Designing a nanobody against an Enterobacterales DNA-binding protein

The target, a DNA-binding protein from Enterobacterales: MAQGSTRSKVELFRKVFITHARQAGGSFVTVADRARIARHFLDYLKDNGIKLRQMDSLKVKYIEHYIAERKANNISHRTLQNEMSMLRAILAQAGKHKLADPDNARLSNRALGIADTSR

The starting nanobody: QVQLVESVGGLVQPGDSLRLSCAASGPSLYIHSMAWFRQVPGKEREFVSHINVFEITNYADSVEGRFTISRDSAKRTVYLQMNTLAPEDTAAYYCAAMVRSSRDYKKPDVYDSWGQGTLVTVSS

The two are predicted to dock like this:
Amino acid sequence: MAQGSTRSKVELFRKVFITHARQAGGSFVTVADRARIARHFLDYLKDNGIKLRQMDSLKVKYIEHYIAERKANNISHRTLQNEMSMLRAILAQAGKHKLADPDNARLSNRALGIADTSR
Amino acid sequence: QVQLVESVGGLVQPGDSLRLSCAASGPSLYIHSMAWFRQVPGKEREFVSHINVFEITNYADSVEGRFTISRDSAKRTVYLQMNTLAPEDTAAYYCAAMVRSSRDYKKPDVYDSWGQGTLVTVSS
Repeated sequence: MAQGSTRSKVELFRKVFITHARQAGGSFVTVADRARIARHFLDYLKDNGIKLRQMDSLKVKYIEHYIAERKANNISHRTLQNEMSMLRAILAQAGKHKLADPDNARLSNRALGIADTSR
Repeated sequence: QVQLVESVGGLVQPGDSLRLSCAASGPSLYIHSMAWFRQVPGKEREFVSHINVFEITNYADSVEGRFTISRDSAKRTVYLQMNTLAPEDTAAYYCAAMVRSSRDYKKPDVYDSWGQGTLVTVSS
């Protein structure tokens, strides 16, 4: 039997991350959207050869490049703000409060270049 | 639209090394991945190497260990260091770029932009 500890740990991390997405509260629609966003982000990492085994391995640059690519491919600032709000909720649920902070130095909407500038 | 300009190739002897570069330019420039392909007349383009925004690299089996891809984000340039060249490496080499990640990076059809090609000839 495959005792593929690396592959098993990556699949376990995926399940844990999605569980955090489900457990971060809200309506059924909000939970469904957050889970979908979580899967899309994890698929992005997998497609780029990034194999996460634990929450402490999640780097700021993974989120930065995820958002940058989507922005460059014409996803609106409003959509990206919503997606970041969902990702922050997952990170907070997982106990990653520095990364979840909306005023994080690198992951704020302003730092990511997705802030609303028309106020 | 992204424009890709390859360096001049060359004529070299077996065992020699050669370094190719490919510079990207254009307004609103975003590049997720860059790659090298090669083509012998009468054959389809063949995958050589790929590098993504995280600098994770991939190689065709025929060149792994001999060729190295790298990128310089500040210059928007990708390089292909080709060592231990052999006659079977003779081909037109093409730089390619894509603006979103894809599992299918070995397939030419996922790439949005292509260079004009540069000839590398390895002879005795």

The site is mostly helical. One target stretch runs from Tyr44 through Lys46, Asp47 and Asn48 into a loop at Gly49 and Ile50, and another spans Lys61 to Asn73. The binder meets them with all three binding loops, CDR1 to CDR3. Numbering is sequential along each chain and follows no antibody scheme.

All structures and effects on binding here are a model's predictions, presumably reasonable but never measured. Each variant is built on and compared with the parent sequence, the best design so far.

1. True or false: with serine 102 to threonine and aspartate 104 to arginine, the binder no longer binds as well as the parent sequence? Prediction: false; it binds better, and both swaps carry forward. In CDR3, neither old residue has a stable target contact. Thr102 just grazes target Asp47, and Arg104 finds no lasting partner. Nearby, binder Ser101 gains a hydrogen bond to target Asn48, and binder Arg103 settles against target Lys46, so the benefit may be indirect.

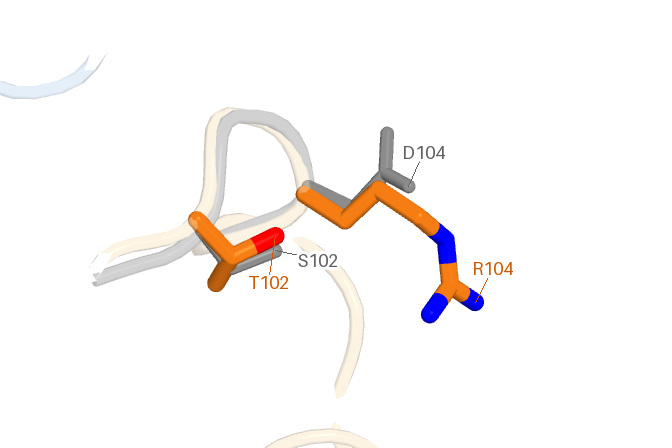
Serine 102 to threonine and aspartate 104 to arginine, with old side chains gray and new ones orange; target residues, blue in close-ups, are too distant to appear. In every panel, a dashed line is a polar contact in that particular model; some don't hold up in repeat predictions, and the text doesn't count them.

2. Is pairing tyrosine 30 to serine with serine 101 to leucine harmful or helpful to the complex? Prediction: very harmful. In CDR1, Tyr30 lies against target Ala68, Glu69 and Ala72, contacts that little Ser30 loses. Leu101 keeps a backbone hydrogen bond to target Glu69, but trades serine's side-chain bonds to target Asn48 and Glu69 for packing against Tyr44 and Asn48. Either loss could matter.

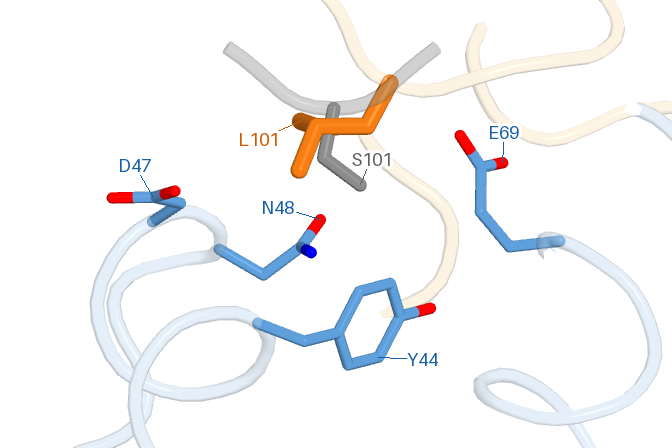
Serine 101 to leucine, beside target Tyr44, Asp47, Asn48 and Glu69.

3. Do valine 53 to tyrosine and phenylalanine 54 to leucine weaken or strengthen the binder's grip? Prediction: they weaken it greatly. In the parent's CDR2, Val53 rests on target His65, while Phe54 nestles among target Tyr44, Asn48, Ile50, Tyr62 and His65. The variant cannot be placed reliably, so there are no new contacts to explain the result.

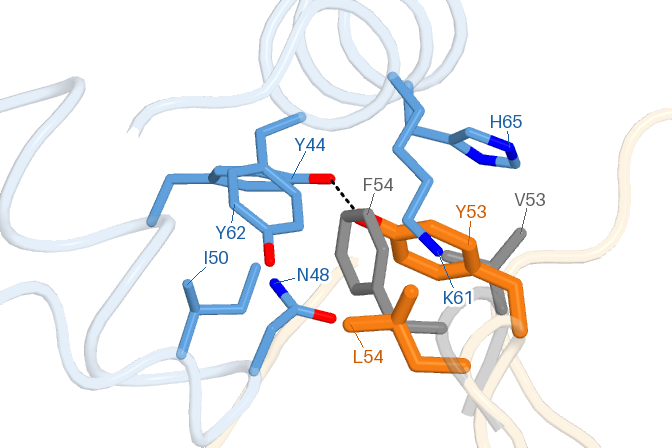
Valine 53 to tyrosine and phenylalanine 54 to leucine, with target Tyr44, Ile50, Tyr62 and His65.

4. True or false: with valine 53 to phenylalanine and threonine 102 to tyrosine, binding falls below the parent's? Prediction: true, far below. Phe53 meets target His65 just as valine does, and Tyr102 loses only a faint touch on target Asp47. The added bulk may fit poorly, but the contacts leave so large a drop unexplained.

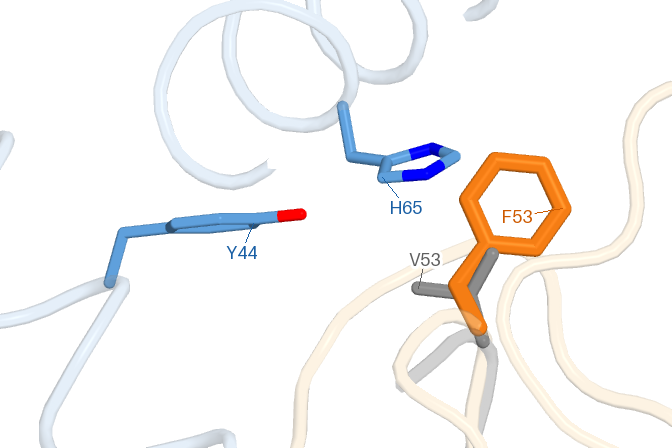
Valine 53 to phenylalanine, near target Tyr44 and His65.

5. Is tyrosine 30 to methionine harmful or helpful? Prediction: harmful. Of tyrosine's target partners, Met30 keeps Ala72 but loses Ala68 and Glu69. The salt bridge from binder Arg103 to target Asp47 also goes. A flexible chain probably covers this helix less well than a broad ring.

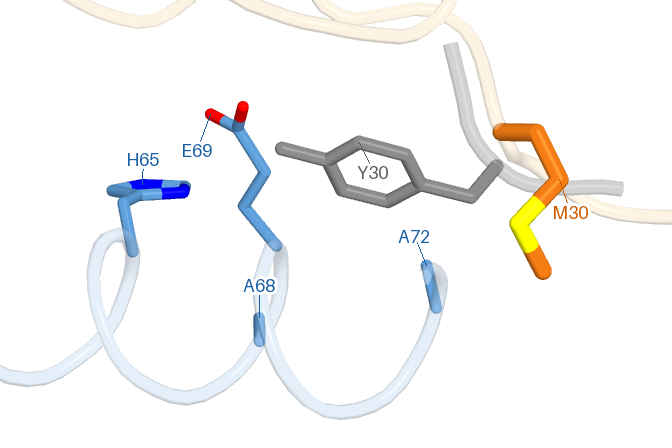
Tyrosine 30 to methionine, with target His65, Ala68, Glu69 and Ala72.

6. Does tyrosine 30 to histidine weaken or strengthen the grip? Prediction: it weakens it. The smaller ring still lies against target Ala68, Glu69 and Ala72, but binder Arg100 loses its hydrogen bond and packing with target Asn73. Reaching the same residues is apparently not enough, and tyrosine's size or hydroxyl may help seat the binder.

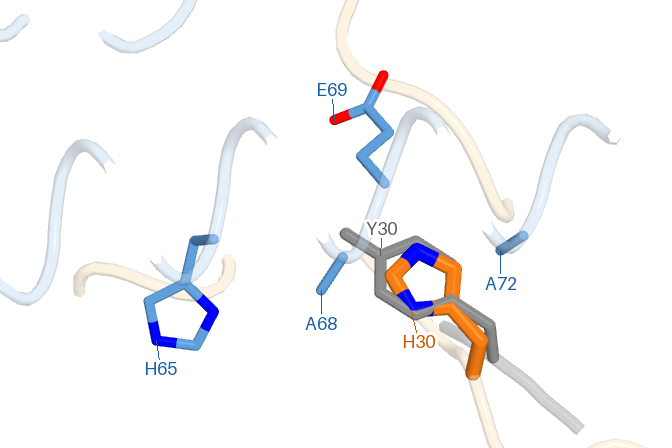
Tyrosine 30 to histidine, with target His65, Ala68, Glu69 and Ala72.

7. True or false: with serine 101 to alanine, the binder holds the target less well? Prediction: true. Ala101 touches target Tyr44 and keeps the backbone bond to target Glu69, but the side-chain hydrogen bonds to Asn48 and Glu69 vanish. Since alanine is serine without its hydroxyl, this lone swap suggests that the hydroxyl earns its place.

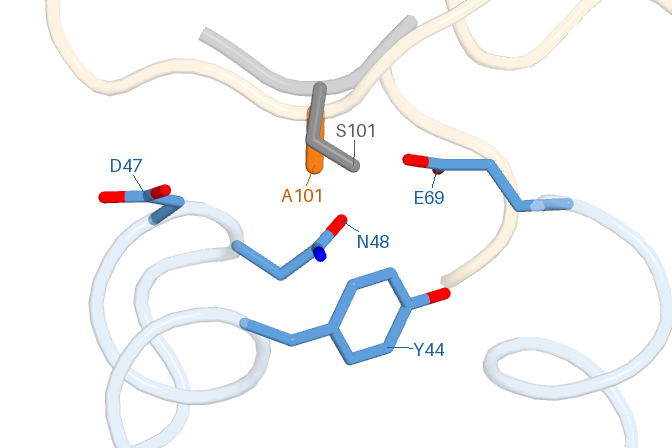
Serine 101 to alanine, beside target Tyr44, Asp47, Asn48 and Glu69.

8. Does isoleucine 56 to glutamine harm or help the complex? Prediction: it harms it. In CDR2, Ile56 presses against the target loop at Gly49 and Ile50, whereas Gln56 only skims those residues and Asn48. A branched hydrocarbon likely suits this nonpolar patch better than a polar amide does.

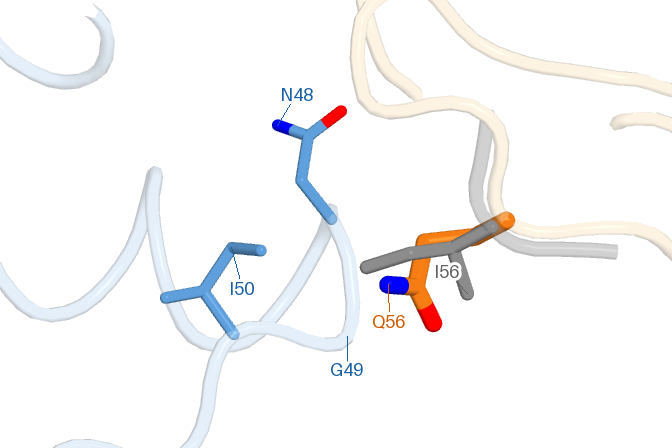
Isoleucine 56 to glutamine, near target Asn48, Gly49 and Ile50.

9. Does histidine 32 to asparagine loosen or tighten the grip? Prediction: it tightens it, and the swap joins the parent sequence. In the parent's CDR1, His32 hydrogen-bonds to target Asn48, while Asn32 bonds to both Asn48 and Glu69. The smaller side chain may fit more comfortably here, although binder Val99 loses its backbone bond to target Asn73.

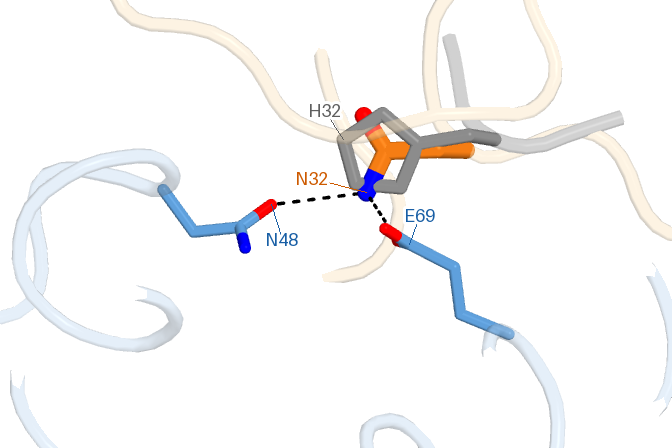
Histidine 32 to asparagine, with target Asn48 and Glu69.

10. True or false: with tyrosine 30 to methionine and phenylalanine 54 to proline, the binder falls short of the parent? Prediction: true, by a wide margin. No trustworthy arrangement of the complex emerges. The swaps remove both the ring on target Ala68, Glu69 and Ala72 and the ring among target Tyr44, Tyr62 and His65. Met30 is already unfavorable alone, and proline may also distort CDR2.

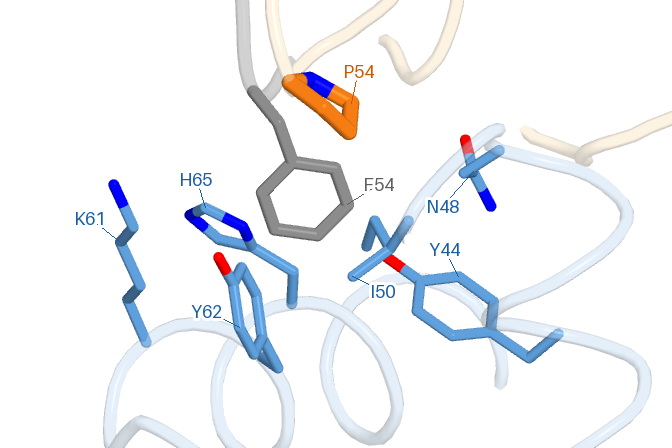
Phenylalanine 54 to proline, with target Tyr44, Ile50, Tyr62 and His65.

11. Are asparagine 52 to tyrosine and phenylalanine 54 to alanine harmful or helpful together? Prediction: very harmful. In CDR2, Asn52 hydrogen-bonds to the target backbone at Asn48. Tyr52 bonds to the backbone at Asp47 instead and leans on both residues. Ala54 merely brushes target Ile50, Lys61 and His65, probably leaving the ring's space unfilled, though either swap could be responsible.

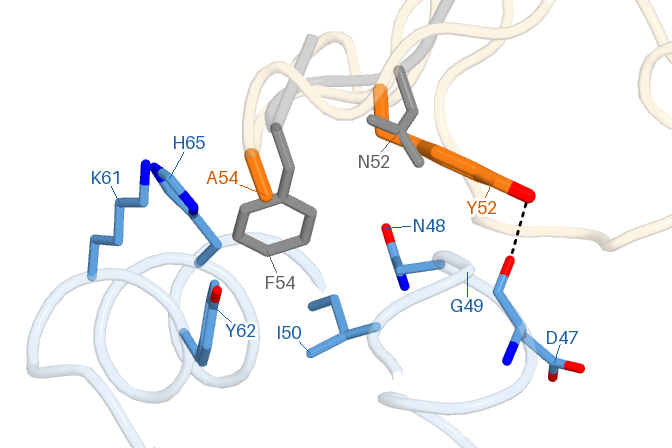
Asparagine 52 to tyrosine and phenylalanine 54 to alanine, with target Asp47, Asn48, Ile50 and His65.

12. Do phenylalanine 54 to tyrosine and serine 101 to threonine weaken or strengthen the grip? Prediction: neither; it is essentially unchanged, and the parent stays. Tyr54 retains most of the ring's packing and adds a hydrogen bond to target Tyr44. Thr101 preserves the bonds to target Asn48 and Glu69. Binder Val99 also regains its bond to target Asn73, yet the extra bonds bring no clear net gain.

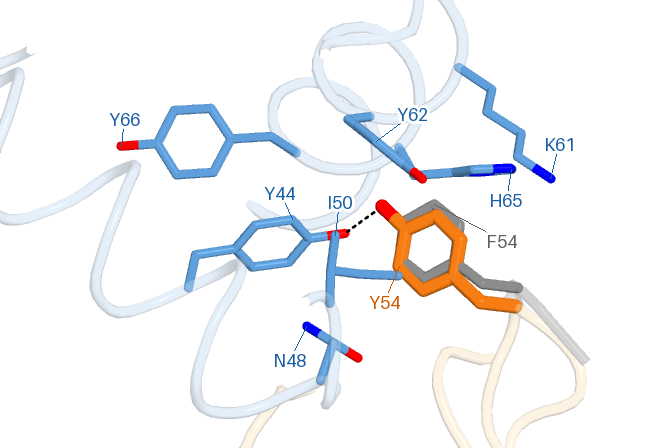
Phenylalanine 54 to tyrosine, among target Tyr44, Ile50, Tyr62 and His65.

13. True or false: with asparagine 32 to serine and arginine 103 to glutamine, the binder no longer binds as well? Prediction: false; it binds better, and both swaps are kept. Gln103 still lies against target Lys46 and Asp47, giving up arginine's salt bridge to Asp47 but also removing a positive charge beside Lys46. Ser32 loses asparagine's hydrogen bonds and scarcely reaches target Glu69. Meanwhile, binder Tyr30 gains a hydrogen bond to that glutamate, and binder Val99 recovers its backbone bond to target Asn73. Less repulsion, more room in CDR1, or both could account for the gain.

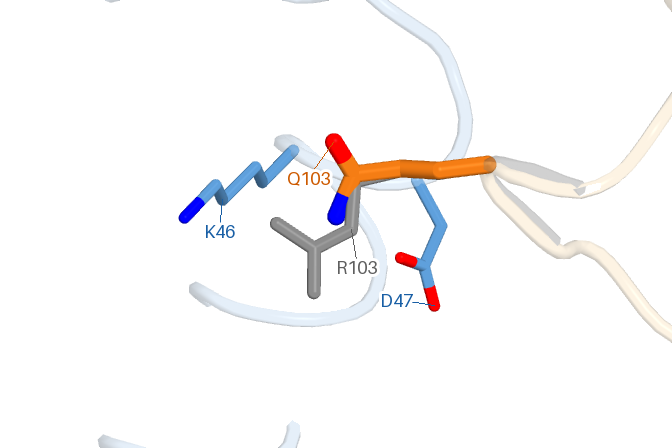
Arginine 103 to glutamine, beside target Lys46 and Asp47.

14. Is combining phenylalanine 54 to tyrosine with serine 101 to aspartate harmful or helpful? Prediction: very harmful. Tyr54 keeps the ring's contacts and again bonds to target Tyr44. Asp101 loses serine's hydrogen bonds and only grazes target Asp47, Asn48 and Glu69, while binder Tyr30 and Val99 lose their bonds too. Since Tyr54 is tolerated alongside Thr101, the likelier culprit is the negative charge placed near two acidic target residues.

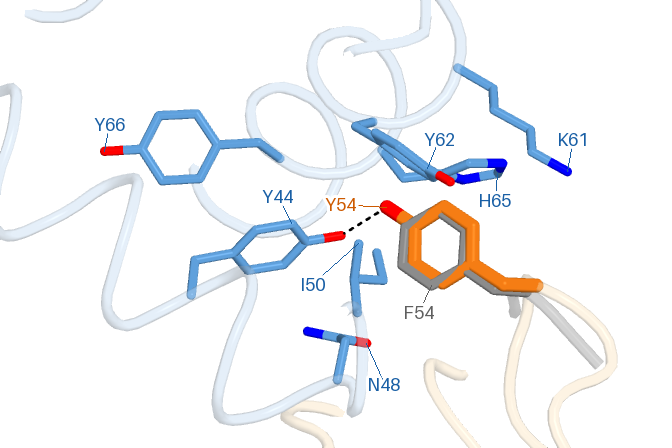
Phenylalanine 54 to tyrosine, with target Tyr44, Asn48, Tyr62 and His65.

15. Do asparagine 52 to tyrosine and glutamine 103 to tryptophan weaken or strengthen the grip? Prediction: they weaken it sharply. Tyr52 again shifts its hydrogen bond from the backbone of target Asn48 to that of Asp47. Trp103 makes a backbone-to-backbone bond with target Asp47 but leaves Lys46. Across the site, binder Tyr30 loses its bond to target Glu69, and binder Val99 and Arg100 lose contacts with target Asn73. The bulky pair may nudge the binder off that helix.

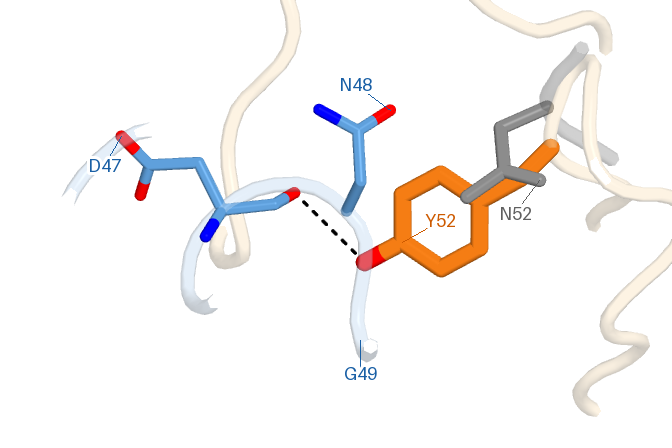
Asparagine 52 to tyrosine, near target Asp47, Asn48 and Gly49.

16. True or false: with valine 99 to histidine, the binder binds less well than the parent? Prediction: false; it binds about as well, and the parent stays. In CDR3, His99 keeps valine's backbone bond to target Asn73 and adds a side-chain bond to it. That new bond may only repay the cost of taking polar groups out of water.

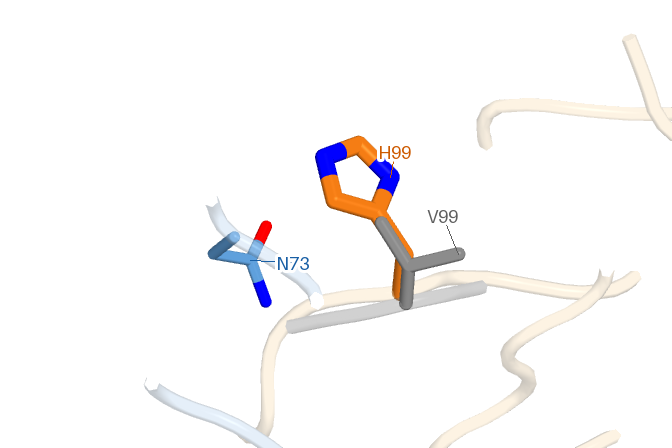
Valine 99 to histidine, beside target Asn73.

The best design overall is variant 13, predicted to bind far better than the start, with a confidently modelled interface. It differs from the start at Ser32, Thr102, Gln103 and Arg104.

Its sequence: QVQLVESVGGLVQPGDSLRLSCAASGPSLYISSMAWFRQVPGKEREFVSHINVFEITNYADSVEGRFTISRDSAKRTVYLQMNTLAPEDTAAYYCAAMVRSTQRYKKPDVYDSWGQGTLVTVSS

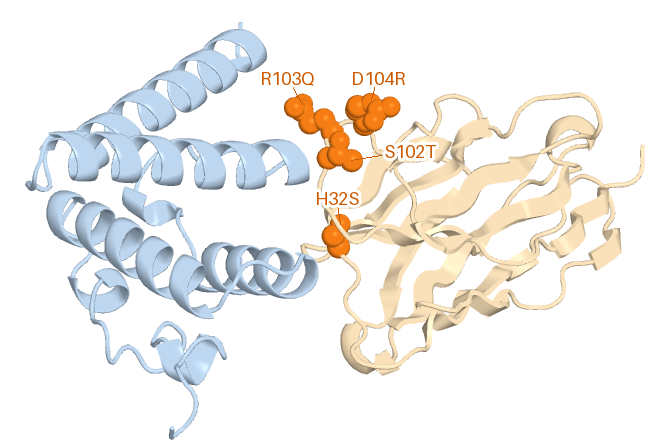
The final complex, with the target pale blue, the binder pale orange and side chains that differ from the start as orange spheres.

So what does this target want? The predictions favor two aromatic anchors on the binder: tyrosine at 30, against target Ala68, Glu69 and Ala72, and phenylalanine at 54, among target Tyr44, Ile50, Tyr62 and His65. They also favor a small hydroxyl side chain at 101, bridging target Asn48 and Glu69. Tyr54 and Thr101 are tolerated as a pair.

Around these, the preferred binder keeps compact Asn52 and Val53, nonpolar Ile56, and the bonds from Arg100 and the backbone of residue 99 to target Asn73. It pairs a small polar residue at 32 with neutral glutamine at 103. The predictions argue against stripping either anchor's ring, putting an acid or a nonpolar group at 101, or adding bulky aromatics in pairs at 52 and 103 or at 53 and 102.